Substitutions in a minibinder against an Actinomycetota BFN domain-containing protein

Target, the BFN domain-containing protein: MIEMKIINVQEVLPTNVPVVILQEESGNRLLPIFIGRPEATAIGLSLANQDPPRPMTHDLLATIVELLGFKVERIEITELREKTFFADIYFRGPNGVEVVSSRPSDALAIAVRTGATIYADEGVMDQASYLAEEEDTLSETQIDDFRDFLDSVNPDDFA

Starting minibinder: SEEIYEEVYKLVLQEIQKILQKVQEIKERGEELTDEEVERILKLILKIIRDANIFLYAYEAQQ

Backbone model:
């Protein structure tokens, strides 16, 4: 199991499909997962430290778990099977640990609310991860070259 | 499949064309772009290309 953090949730251009992006805590591999828009909103608000006017479903779920005497210990993204990611949520209760199968989107939304640690299986990373790109620092030469391109380009070449 | 790559490629080109048409309109008004505006446009185009690659990576894993 590889420890992960949520680094972003974004609608990826040009398709505008919501994607959550996880990164290795001790590495540079990224794991992109398609998620639903409600779950993307839930995760995005929590990452931005914004509280909604009313508790969302995942807020209520975390509250109920706590009232029952459980703590969300961790989540694990365990498998990519038949184009579907699978996750497990580990709950620490009075009599030990209970494990519940979940969608990654819901598990991640719960993790951001509870502070639970996020893990991904090595096999999942091998199947679905890519290397993070270095941050682009643009030089004056690159900006000047691009200005020259903008001065000469015909937009119709991109139709 | 190859169809998704062609669809994404077309969408990328359409977004780039929209940006370039706005630049053309600015030039037709006799206005010049500042270095900051040129840099912002370049970063936007690079973001569009990068986001298209993120989609394709996720699509292939989940397709």
């Amino acid at each position: 199991m590889i420890e992960m953090k949520i680094i972003n949730v974004q609608e990826v251009l040009p398709t505008n499909v919501p994607v959550v992006i996880l990164q290795e805590e001790s590495g540079n591999r990224l794991l992109p997962i398609f998620i639903g828009r409600p779950e993307a909103t839930a995760i995005g608000l929590s990452l931005a430290n914004q509280d909604p006017p009313r508790p969302m479903t995942h807020d209520l779920l975390a509250t109920i778990v706590e009232l029952l005497g459980f703590k969300v210990e961790r989540i694990e993204i365990t498998e990519l099977r038949e184009k579907t990611f699978f996750a497990d949520i580990y709950f620490r209760g009075p009599n030990g640990v209970e494990v519940v199968s979940s969608r990654p989107s819901d598990a991640l939304a719960i993790a951001v609310r509870t502070g639970a640690t996020i893990y991904a299986d090595e096999g999942v990373m091998d199947q679905a991860s890519y290397l993070a790109e270095e941050e682009d620092t643009l030089s004056e030469t690159q900006i000047d070259d691009f200005r020259d391109f903008l001065d000469s380009v015909n937009p119709d070449d991109f139709a | 499949s190859e169809e998704i790559y062609e669809e994404v490629y077309k969408l990328v080109l359409q977004e780039i064309q929209k940006i370039l048409q706005k630049v053309q309109e600015i030039k037709e008004r006799g206005e010049e772009l500042t270095d900051e505006e040129v840099e912002r446009i370049l970063k936007l185009i690079l973001k569009i290309i990068r986001d298209a690659n993120i989609f394709l990576y996720a699509y292939e894993a989940q397709q």

All structures and outcomes described here were predicted by computation, and none was measured in an experiment.

The first mutant combined T34W and V38N in the binder and was predicted to weaken binding greatly. In the starting design, the backbone of loop residue T34 hydrogen-bonded to target R147, while V38, in the second helix, sat against target I143, F146, R147 and L150. The mutant could not be placed reliably on the target. A polar amide in that largely hydrophobic pocket is a plausible cause, though the bulky tryptophan may have contributed.

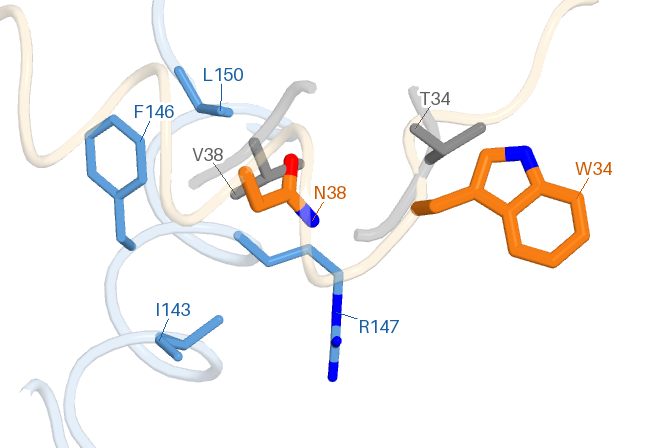
T34W and V38N near target I143, F146, R147 and L150, with old side chains in gray, new ones in orange and target residues in blue. Only one of the repeated predictions is pictured each time, with dashes for its possible hydrogen bonds; the text counts only contacts that most of the models share.

L33I with L46T was predicted to be harmless, with no real gain. Binder position 33 hydrogen-bonded to target R147 through its backbone, which isoleucine did as well as leucine. Binder L46 had only grazed target D136 and L138, so little was given up when threonine made no lasting contact.

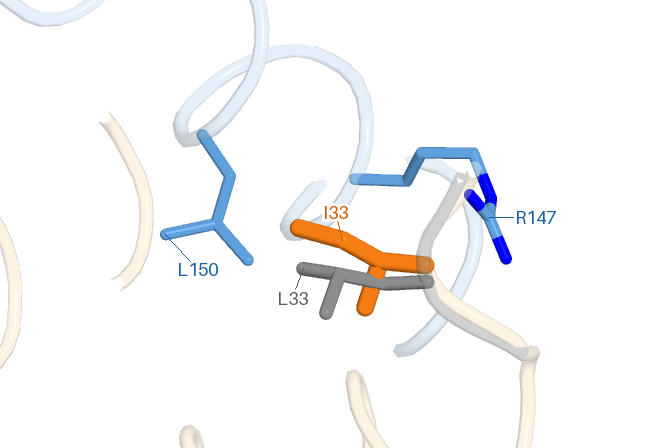
L33I beside target R147 and L150.

L42Y left predicted binding about where it was. Like leucine, the tyrosine lay against target L138 and F146, suggesting room for a larger hydrophobic side chain. Neighboring contacts shifted, and the hydrogen bond from binder T34 to target R147 was lost. The starting sequence remained the working design.

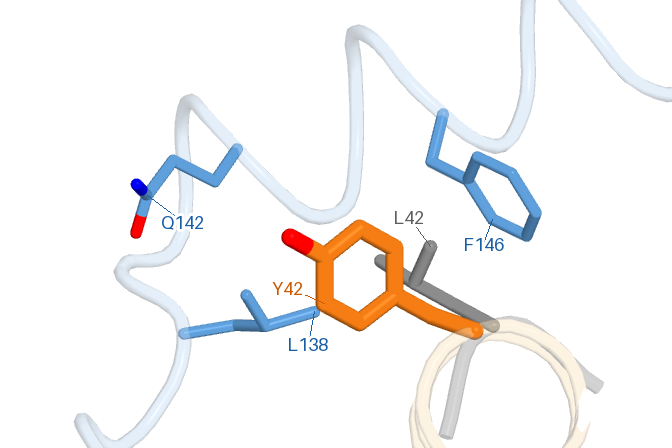
L42Y with target L138, Q142 and F146.

The pair I41T and I45F was computed to be favorable and became the working design. Both isoleucines, a turn apart in the binder's second helix, had touched target F146. Threonine kept that contact and also reached target L150, while phenylalanine set an aromatic ring against F146. Pairing a smaller side chain with a larger one may have improved the fit, but neither was tested alone.

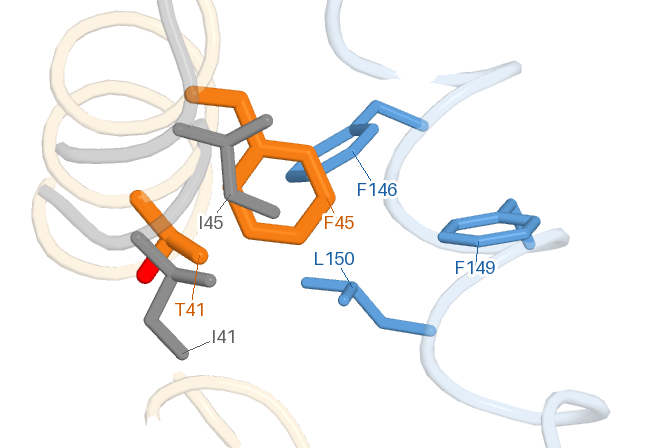
I41T and I45F facing target F146, F149 and L150.

Q17L together with A58I was predicted to be very harmful. In the binder's first helix, position 17 kept target F158 and exchanged A159 for P155. In the second, isoleucine added target V19 to alanine's partners, P32 and F34. Meanwhile binder L13 and I16 lost target F158, and binder T41 lost target L150. The larger residue at 58 may have nudged the binder out of place, although the leucine could share responsibility.

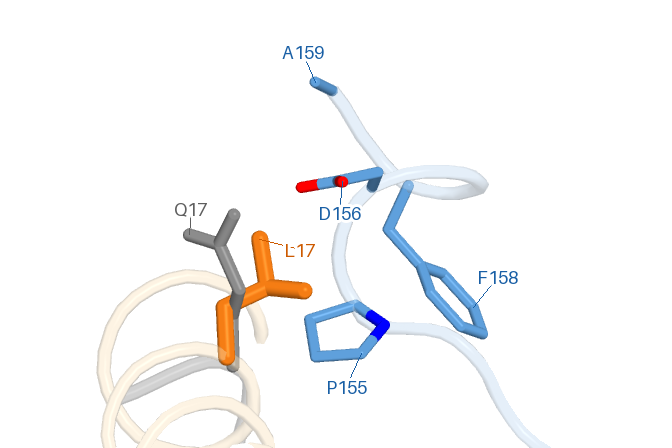
Q17L near target P155, D156, F158 and A159.

A61I on its own was predicted to strengthen binding and was carried forward. Isoleucine, near the end of the binder's second helix, touched target A128 as alanine had, presumably with more hydrophobic surface. Binder Y57 also settled against A128 and gained hydrogen bonds to the backbone of target A128 and S129. These changes apparently outweighed the loss of binder D51's hydrogen bond to target L13 and of binder I54's contact with target I21.

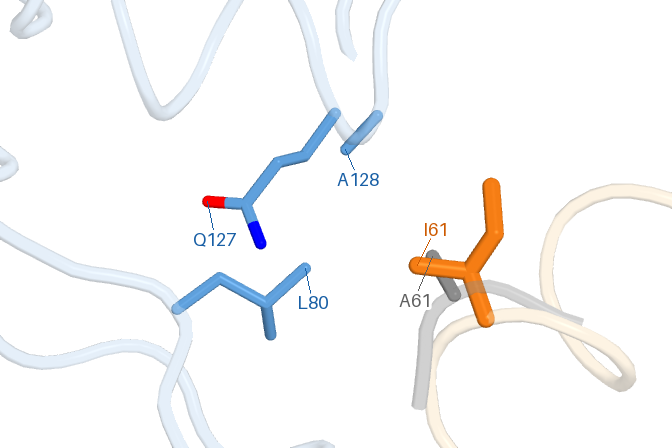
A61I with target L80, Q127 and A128.

The single substitution A58V was computed to be unfavorable. Valine met the same target residues as alanine, P32 and F34, while neighboring binder Y57 lost its packing against target S129. Together with the earlier isoleucine mutant, this suggested that the helix lay close to the target's strand here and that, in this setting, a branched side chain crowded it.

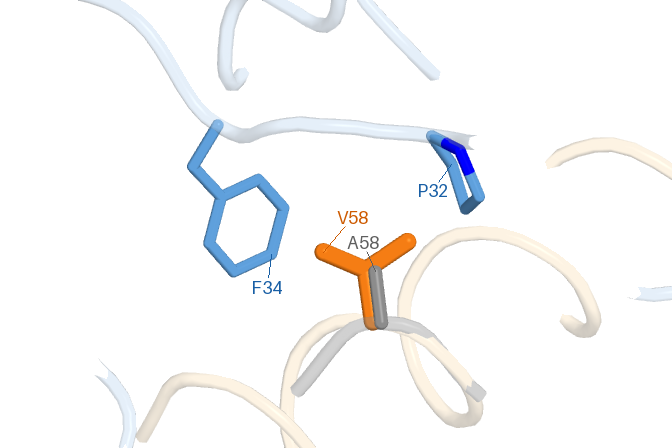
A58V against target P32 and F34.

Combining V12F with V38W weakened predicted binding sharply. Binder V12 had rested on target P14, which the phenylalanine only brushed. Tryptophan at 38 kept target F146 and R147 but exchanged I143 for L150. Binder K27 lost its hydrogen bonds to the backbone of target L150 and D151, forming a salt bridge with D151 instead, and binder L33 lost its bond to target R147. The indole may have wedged this region apart.

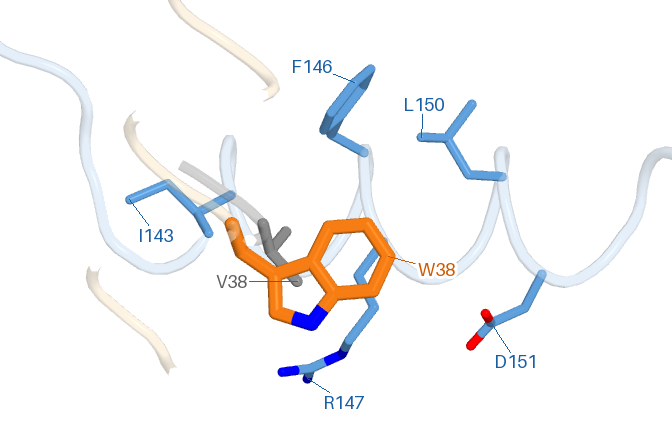
V38W among target I143, F146, R147, L150 and D151.

Y57L was predicted to be harmful. The binder's tyrosine had spread across target P32, A128, S129 and Y130 and hydrogen-bonded to the backbone of A128 and S129. Leucine retained only the contact with Y130. The site therefore appeared to prefer a flat ring with a polar group that could reach the exposed backbone.

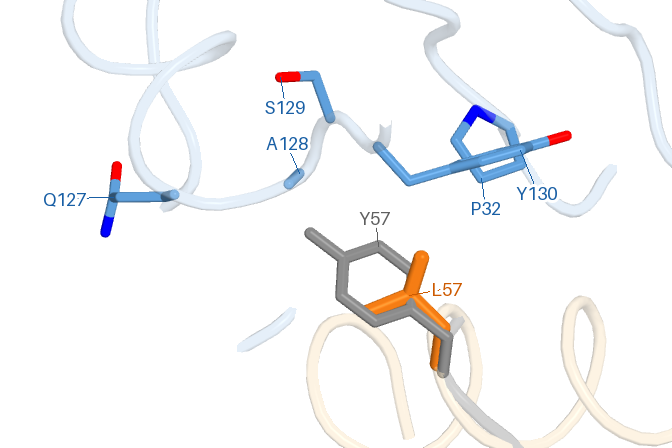
Y57L with target P32, Q127, A128, S129 and Y130.

A mutant carrying Q24E and Y57H was computed to be roughly neutral and was not kept. Glutamate in the binder's first helix touched target P155 just as glutamine had. Histidine gave up target S129 but still lay against P32 and Y130 and hydrogen-bonded to the backbone of A128. A smaller polar ring thus seemed able to do much of what leucine could not.

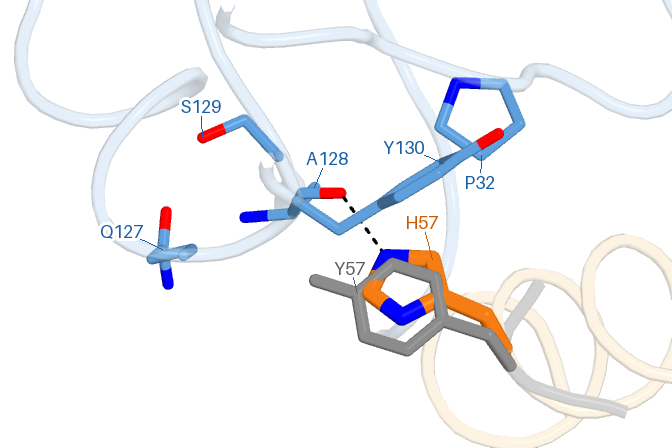
Y57H beside target P32, A128, S129 and Y130.

V38L paired with Q62I was computed to be strongly unfavorable. Leucine at binder position 38 kept target I143 and R147 but lost F146. Isoleucine at 62 retained target F34 and F85 and reached K83, but it could not reproduce glutamine's hydrogen bonds to the backbone of target P32 and F34. Either loss could have mattered. Asparagine, tryptophan and leucine at 38 had all appeared in much poorer mutants, though always with a second substitution.

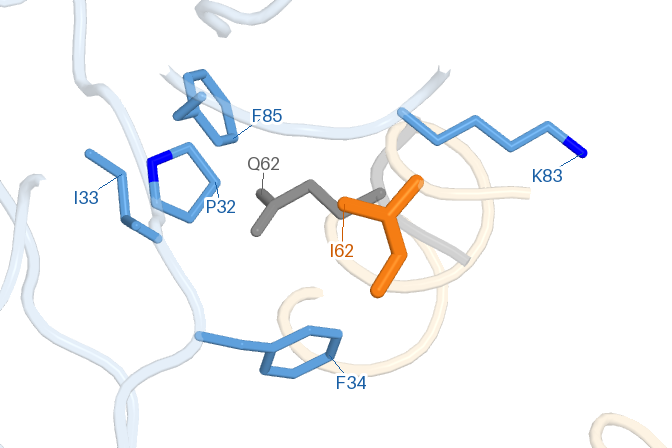
Q62I near target P32, I33, F34, K83 and F85.

With E39I and L42I, binding was predicted to be far weaker, and the binder adopted a different pose. Binder E39 had touched target I143, and binder L42 had touched target L138 and F146. In the new arrangement, I39 met target F91, E98 and V100, and I42 met target V65 and F91. The added hydrophobic surface may have encouraged docking elsewhere, or isoleucine's branching may have fitted the original site less well than leucine or tyrosine at 42.

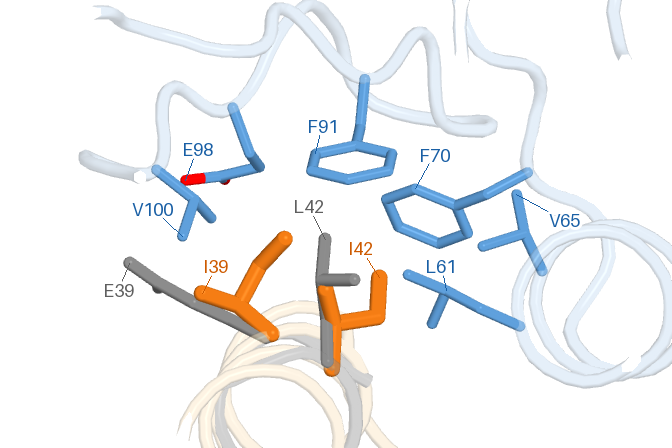
E39I and L42I near target V65, F91, E98 and V100, with the old binder laid onto the new pose.

V12F with F45Y was predicted to weaken binding. Phenylalanine at binder position 12 again made only glancing contact with target P14. Tyrosine at 45 stayed against target F146, where its hydroxyl may have been unwelcome. Modest contact gains elsewhere did not compensate. Both mutants containing V12F had fared poorly, which cast suspicion on it without isolating it.

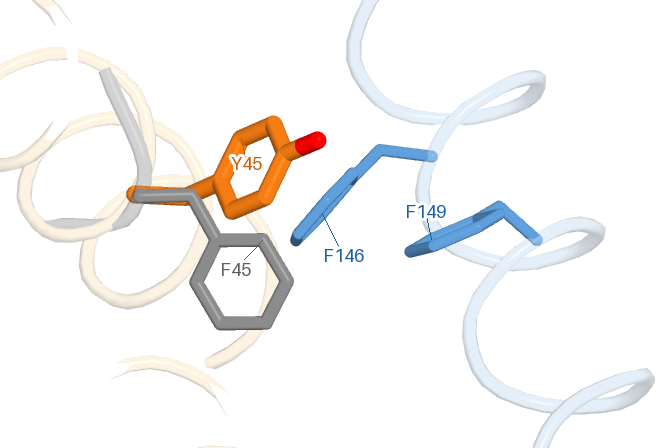
F45Y facing target F146 and F149.

Q17Y combined with Y57H was predicted to be helpful, and both entered the working design. Binder Q17 had touched target F158 and A159. Tyrosine kept these and extended to P155, which binder Q21 no longer reached. Histidine made the same contacts as before, with target P32, Y130 and the A128 backbone. Since Y57H had been neutral alongside Q24E, the aromatic ring at 17 was the likelier source of the gain, although it was not tested alone.

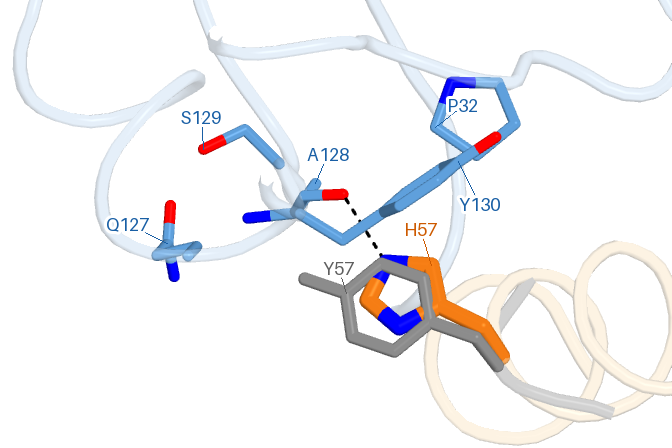
Y57H with target P32, Q127, A128, S129 and Y130.

A58V together with Y59W made little predicted difference and was set aside. Valine touched target I33 as well as P32 and F34, and tryptophan took over tyrosine's contact with F34. Binder I61 gained target F85, while binder Q62 lost its hydrogen bond to target P32. The earlier penalty for A58V did not recur. The tryptophan or the smaller histidine now at 57 may have offset it, but the contacts did not settle this.

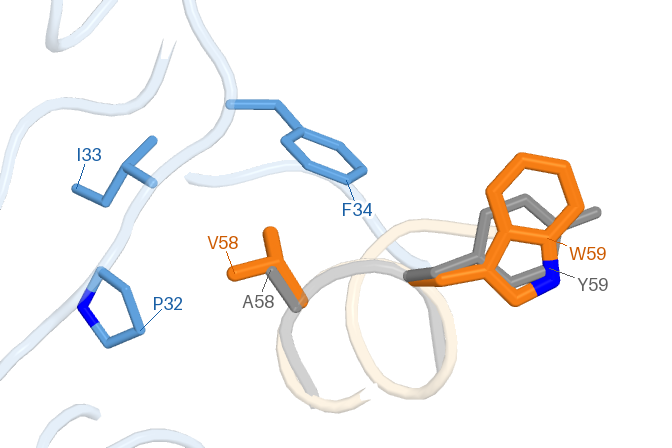
A58V and Y59W against target P32, I33 and F34.

E7R was predicted to be harmless but brought no benefit. Neither side chain at this position in the binder's first helix made a persistent contact with the target, which probably explains why reversing the charge mattered so little.

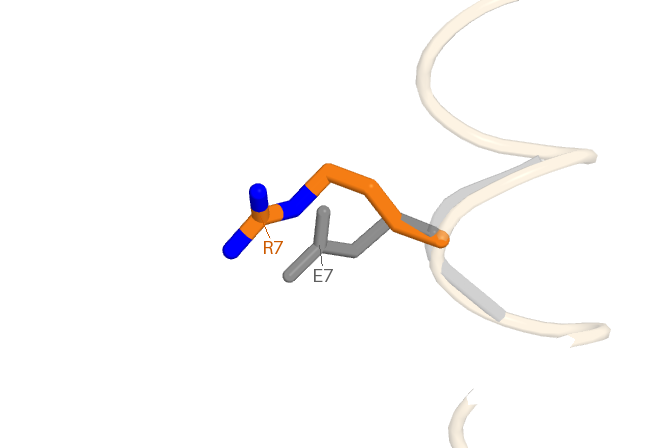
E7R, with no target residue close enough to be drawn.

Predicted binding was also essentially unchanged by L11A. Binder L11 had leaned on target P14, and alanine still touched P14 while also meeting target L13. The helix apparently ran near enough to this target loop for a methyl group to suffice.

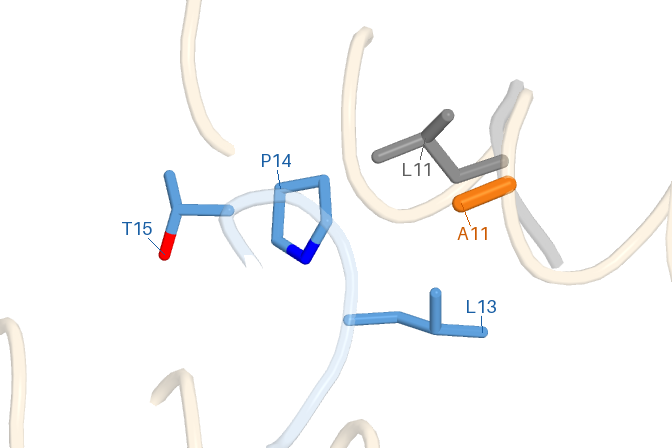
L11A beside target L13, P14 and T15.

I16M was computed to be neither favorable nor unfavorable, so the working design stayed as it was. Methionine, another hydrophobic side chain of similar size, preserved isoleucine's contact with target F158. Binder F55 lost its contact with target V12 at no apparent cost.

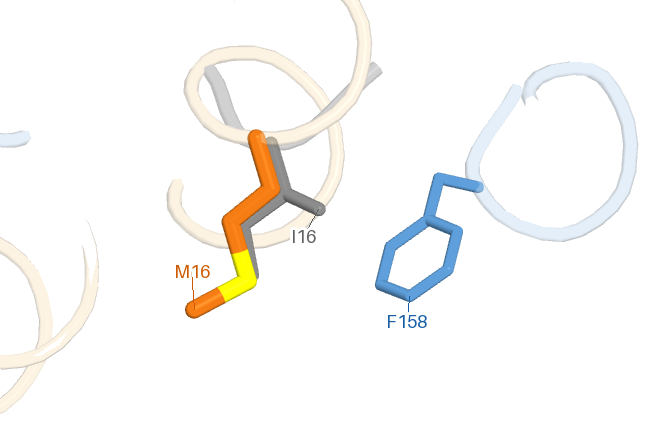
I16M next to target F158.

L20Y with E60A was predicted to weaken binding severely. Binder L20 had nestled among target V153, P155 and F158. Tyrosine kept these and added N154, but binder L13 lost target F158, and binder Y17 lost target P155 and A159. Position 60 only skimmed target K83 before and after. The likelier cause was therefore a ring too large for position 20 that displaced its neighbors, though the two substitutions were not separated.

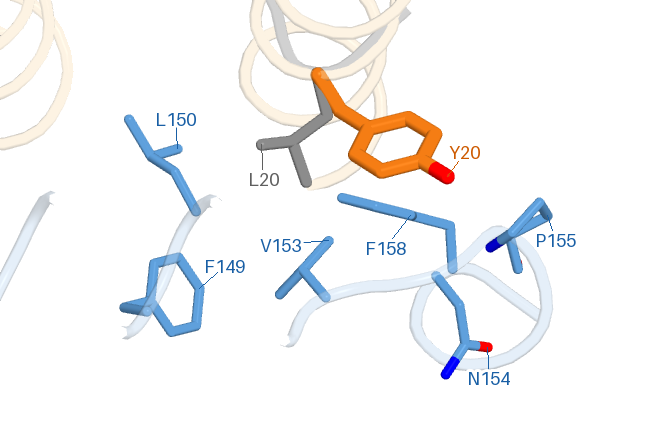
L20Y among target F149, L150, V153, N154, P155 and F158.

The best design carried Q17Y, I41T, I45F, Y57H and A61I. It was predicted to bind far better than the starting design, and its interface was modelled with confidence.

Final minibinder: SEEIYEEVYKLVLQEIYKILQKVQEIKERGEELTDEEVERTLKLFLKIIRDANIFLHAYEIQQ

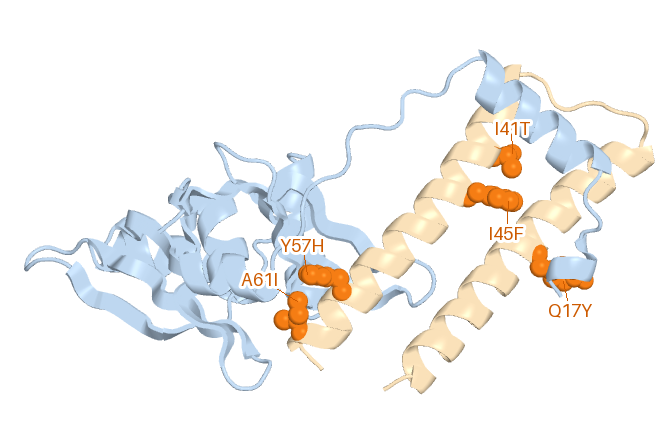
The whole final complex, with the target in pale blue, the binder in pale orange and the side chains that differ from the start as orange spheres.

Along the target's C-terminal helices, the predictions favored closely fitted, mostly hydrophobic side chains. Binder V38, T41, L42 and F45 surrounded target F146, with tyrosine tolerated at 42. Binder L13, I16, Y17 and L20 covered target F158, with an aromatic ring apparently useful at 17 and methionine acceptable at 16. Binder K27, D35 and the backbone of L33 supplied polar links to target R147 and the backbone of L150 and D151.

Across the target's strands and loops, the predictions favored a polar ring at binder position 57 for target Y130 and the A128 backbone, alanine at 58 against target P32 and F34, and isoleucine at 61 against target L80 and A128. Binder F55 and Y59 also lay on target F34, while binder D51, A52 and Q62 hydrogen-bonded to the target's backbone. Binder positions 7 and 11 tolerated the changes tried.

On their own, leucine at binder position 57 and valine at 58 were computed to be unfavorable. With less certainty, because the substitutions came in pairs, the predictions also argued against replacing V38 or Q62, placing large rings at 12 or 20, adding a hydroxyl to F45, and combining isoleucines at 39 and 42. Overall, they favored extra bulk only where it left the neighboring packing and backbone hydrogen bonds largely intact.